Student: One isoleucine on a helix of the target sits among side chains from two of the nanobody's loops. The target is a DUF1878 domain-containing protein from Bacillaceae: MVDLVKEVKLLKYQNKLLQTMVNGDDFLFFMFTLNHDLDETQVNSILKILNVFAYRLKENSDEKFEDFSKQNISDRDMLNELGIDVDHLYKNELPNIKEFESYIRILCSQDFEIKYLLLSLTKQEIHSEVCNYLLGQLN

The starting nanobody is: QVQLQESGGGLVQAGGSLRLSCVASGRTFSKDAMVWFRQAPGKERKFVAAINSDYTLYAESVKGRFTISRDNAKNTVHLQMNSLKPEDTAVYYCHSRDGRTGVIYWGKGTQVTVSS

Tutor: That is the target's I106, numbering each chain sequentially, as we do for the nanobody too. All structures and binding effects here come from prediction, not measurement. Each mutant is compared with the reference, the best design so far.

Student: What does H95Y do? The binder's H95, in CDR3, rests against target E81 and hydrogen-bonds to its backbone.

Tutor: It comes out far behind in the prediction, with no reliable binding pose. Tyrosine is probably too long to reproduce histidine's backbone bond.

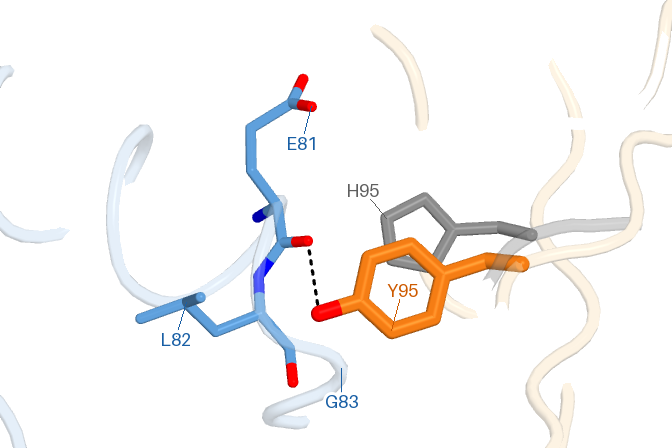
H95Y near target E81, L82 and G83, with the old side chain gray, the new one orange and target residues blue. These views use one predicted model apiece and draw its polar contacts as dashes; only those that persist from model to model count as bonds in the text.

Student: And Y55Q, in CDR2, where tyrosine lies against target R105?

Tutor: It is predicted to be neutral, so the reference stays. Glutamine hydrogen-bonds to target E101 instead, and binder R45 and W106 gain bonds to target N80 and E81. These may offset the lost ring contact.

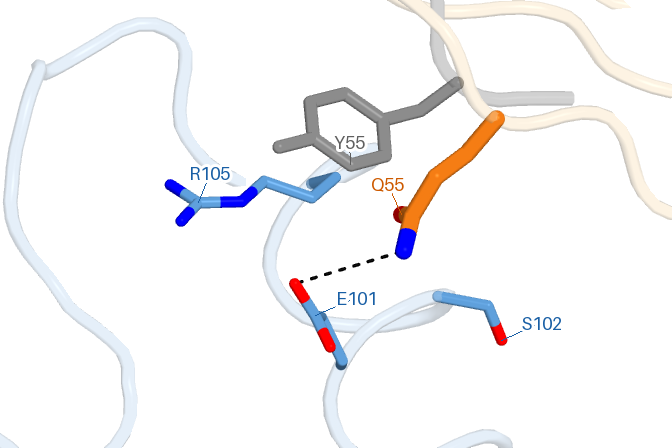
Y55Q with target E101, S102 and R105.

Student: What about A59H? That CDR2 alanine only grazes target D85.

Tutor: Predicted affinity is higher, and this becomes the reference. Histidine brushes target D85 and D87. A polar ring could suit that acidic patch, but such faint contacts don't explain the gain.

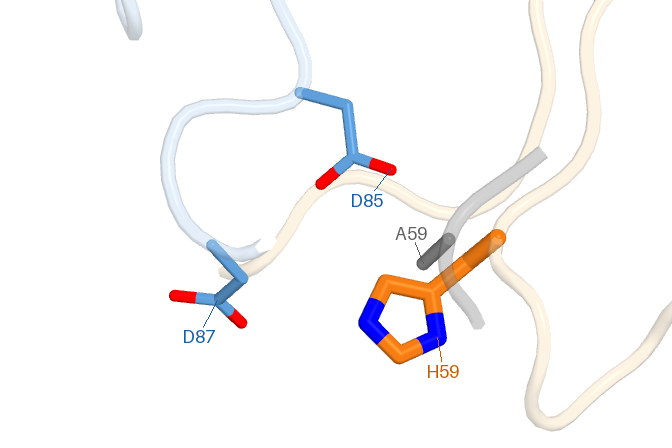
A59H with target D85 and D87.

Student: Binder A50, also in CDR2, sits against target I106. How does A50M fare?

Tutor: It is predicted to be severely damaging, and no convincing complex forms. Methionine suits isoleucine chemically, but alanine may already fill the space.

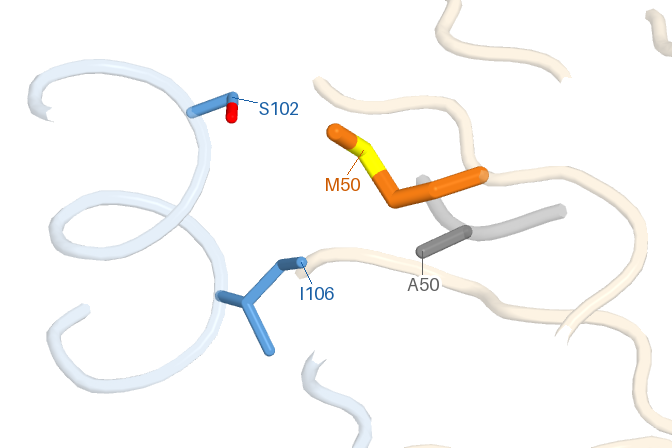
A50M with target S102 and I106.

Student: And A50L, putting a branched side chain against the same isoleucine?

Tutor: Predicted affinity is again much lower, without a dependable pose. Two larger hydrophobic residues faring alike suggests that size is the obstacle.

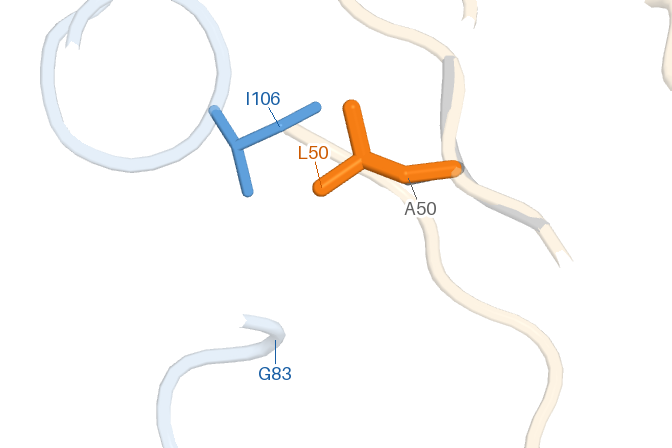
A50L with target G83 and I106.

Student: Next door, binder I51 makes only glancing contact with target I106. What of I51V?

Tutor: It comes out behind in the prediction. Valine has no consistent target contact, and binder H95 stops packing against target E81, though R45 gains a backbone bond to target N80. The isoleucine may support CDR2 from within.

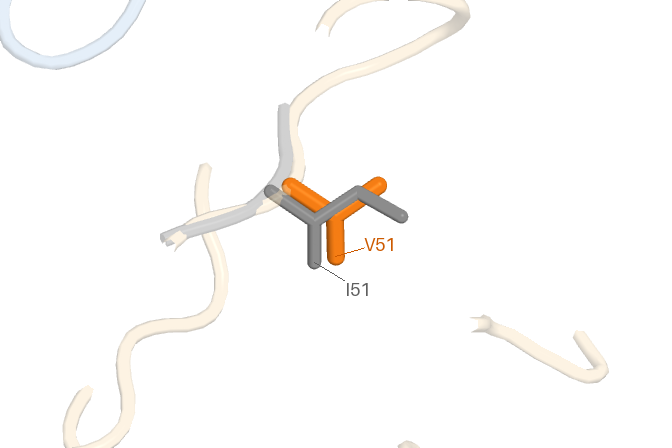
I51V, with no target residue near enough to draw.

Student: In CDR3, R97 forms a salt bridge with target D39 and leans on T41 and L82. What happens with R97N?

Tutor: The prediction is strongly deleterious, leaving no credible pose. Short, neutral asparagine presumably lacks both the reach and the charge to pair with D39.

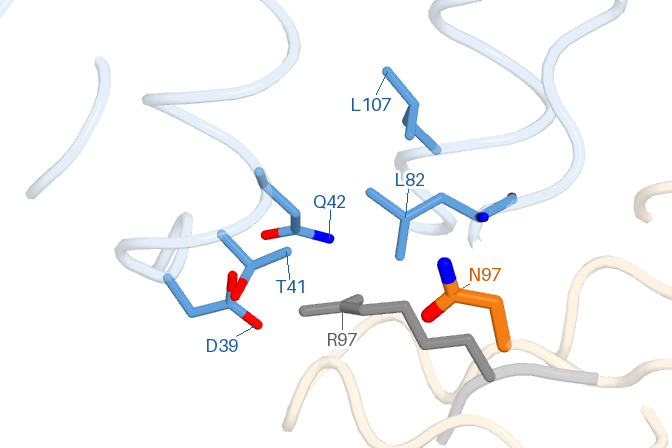
R97N with target D39, T41, Q42, L82 and L107.

Student: How about Y55D, replacing the ring beside target R105 with an acid?

Tutor: It falls far behind in the prediction, with no settled pose. Pairing with R105 looks plausible, but target E101 is nearby too. Since neutral glutamine is tolerated, repulsion or shorter reach may be responsible.

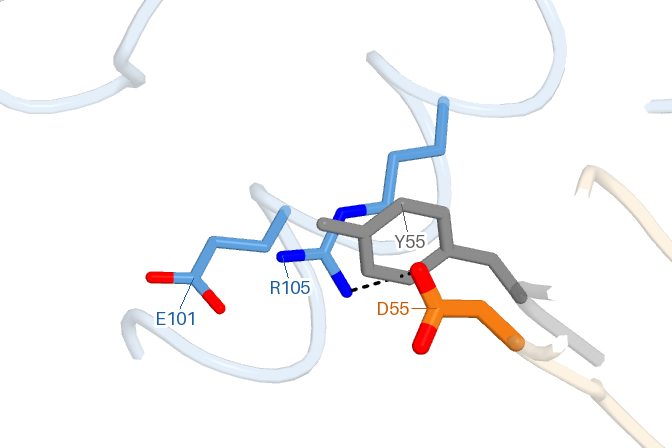
Y55D with target E101 and R105.

Student: Does H95Y behave differently with H59 present? Binder H95 still bonds to the backbone of target E81.

Tutor: No, it is again predicted to be very damaging and yields no reliable pose. The likely misfit beside E81 remains.

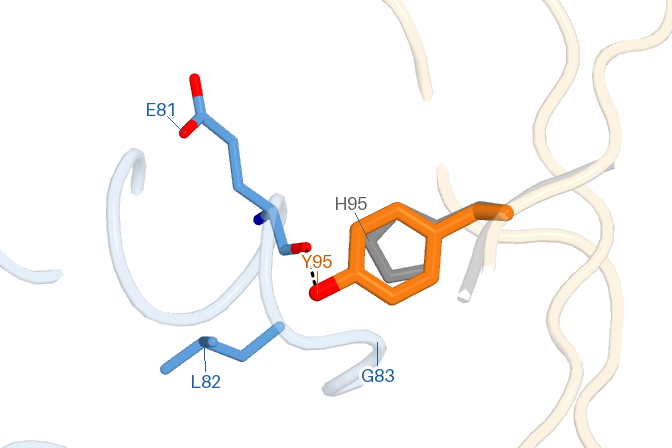
H95Y with target E81, L82 and G83.

Student: Binder V35, assigned to CDR1, rests on target G83. What does V35W do?

Tutor: Predicted affinity is far lower, and no trustworthy pose emerges. Glycine lets the nanobody approach the target's backbone closely, so tryptophan probably props the surfaces apart.

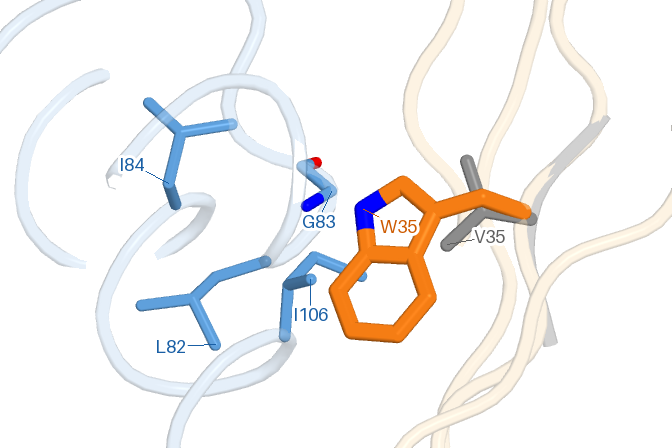
V35W with target L82, G83, I84 and I106.

Student: And L57Q? That CDR2 leucine contacts target I106.

Tutor: It is predicted to be beneficial and joins H59 in the reference. Glutamine lies against target D85 and Y103 and hydrogen-bonds to S102. This spot borders polar groups, which an amide may suit better than leucine.

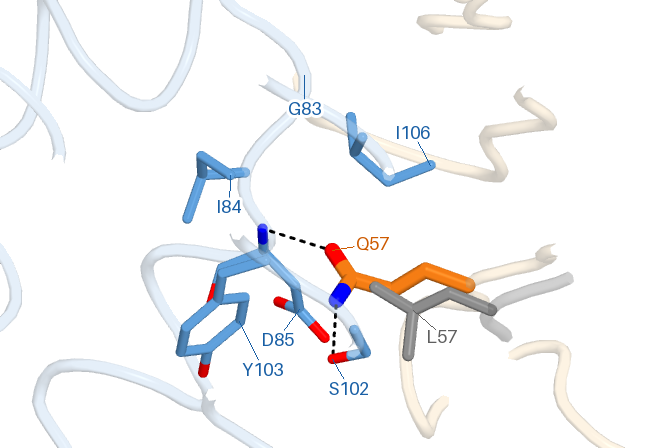
L57Q with target D85, S102, Y103 and I106.

Student: In CDR2, N52 hydrogen-bonds to target S109 and the backbone of R105, and touches I106. What about N52Y?

Tutor: It comes out level in the prediction and is not kept. Tyrosine spreads across target S102, R105 and I106, perhaps compensating for asparagine's lost bonds. Binder Y55 loses its contact with R105, and K31 its bond to S109.

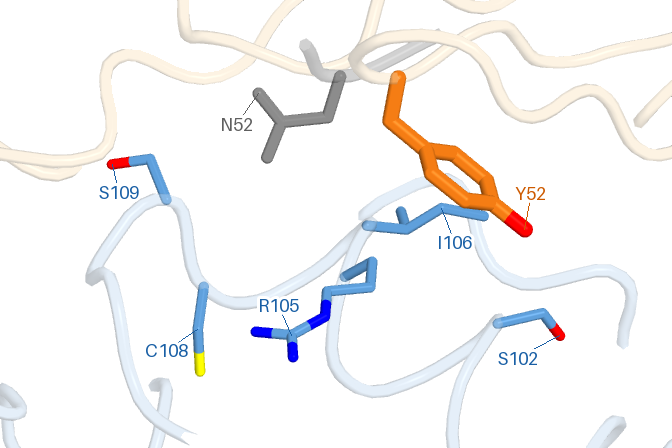
N52Y with target S102, R105, I106 and S109.

Student: With Q57 now in place, how does A50L fare? The alanine still meets target I106.

Tutor: It remains strongly deleterious in the prediction, with no convincing pose. Changing position 57 apparently opens no extra room.

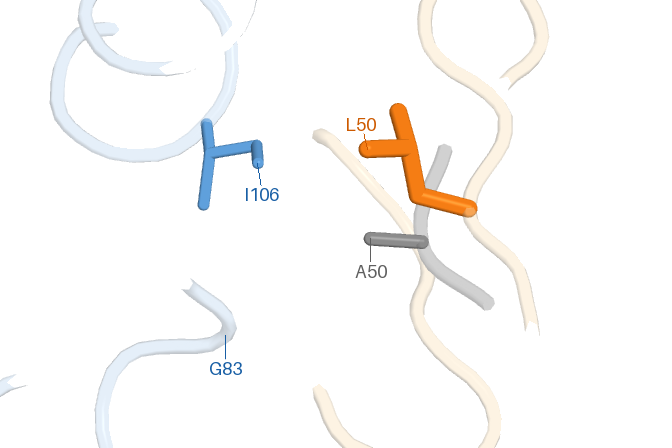
A50L with target G83 and I106.

Student: What about Y55W, changing the ring that lies on target R105?

Tutor: This mutant comes out ahead in the prediction and becomes the reference. Tryptophan covers target S102 as well as R105, and binder D32 gains a hydrogen bond to target S109, although N52 loses contact with I106. The broader ring probably covers this helix better.

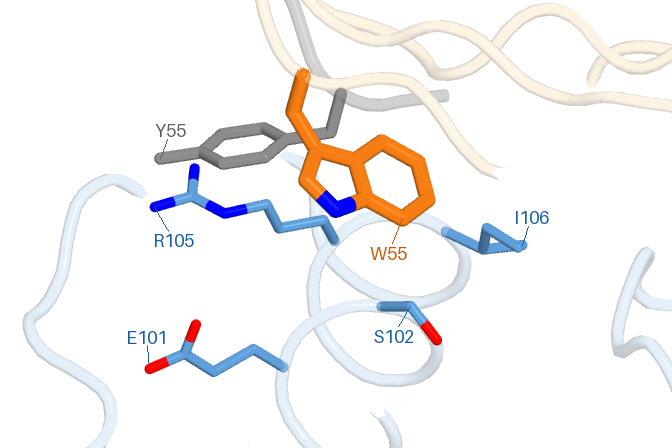
Y55W with target E101, S102, R105 and I106.

Student: Binder Q57 now rests against target S102. What does Q57N do?

Tutor: Predicted affinity is lower. Asparagine still touches S102, but binder H59 loses contact with target D87, and R97 trades target T41 for a bond to the backbone of L107. The shorter amide may shift how the nanobody sits.

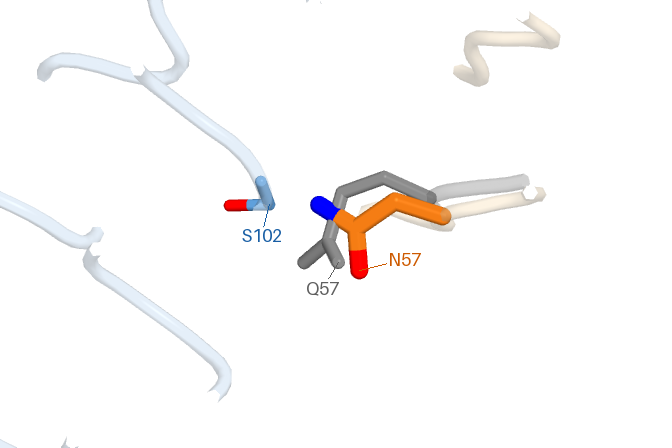
Q57N with target S102.

Student: And N52Y alongside W55? Here the asparagine bonds to the backbone of target R105.

Tutor: Now it is predicted to be severely damaging. Tyrosine packs only against R105, and binder K31 and D32 lose their bonds to target S109. The mutation is tolerated beside Y55, so the bulkier W55 may leave too little room for a second ring.

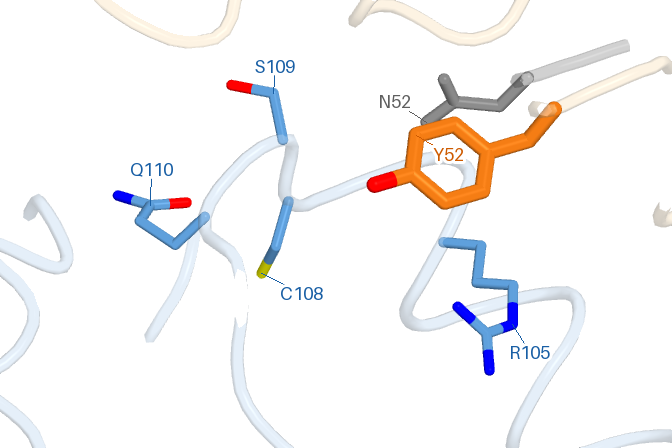
N52Y with target R105, C108, S109 and Q110.

Student: Which design is best overall?

Tutor: The one carrying Y55W/L57Q/A59H, all in CDR2: QVQLQESGGGLVQAGGSLRLSCVASGRTFSKDAMVWFRQAPGKERKFVAAINSDWTQYHESVKGRFTISRDNAKNTVHLQMNSLKPEDTAVYYCHSRDGRTGVIYWGKGTQVTVSS

Its predicted affinity is much higher than the starting design's, though the modelled interface is only moderately certain. In that model, binder H59 hydrogen-bonds to target D87.

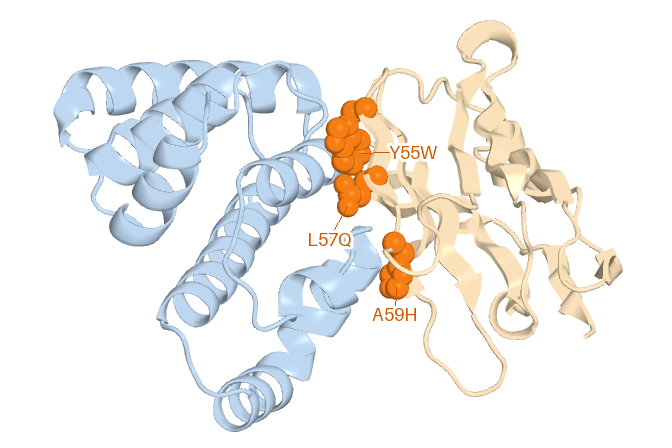
The final complex, with the target pale blue, the binder pale orange and the changed side chains as orange spheres.

Student: So what does this target want from a binder?

Tutor: The predictions favor small side chains where the surfaces meet closely: alanine at binder position 50 against target I106, and valine at 35 near G83. They favor H95 for the backbone of target E81, and long, positive R97 for D39. Framework residues contribute in the model too, with F37 on target N80 and G83, and K46 paired with D87.

In CDR2, they favor tryptophan at 55 over target S102 and R105, glutamine at 57 beside S102, and histidine at 59 near D87, with I51 and N52 retained. Avoid bulk at 35, 50 and 95, shortening 51, 57 or 97, aspartate at 55, and tyrosine at 52 alongside W55.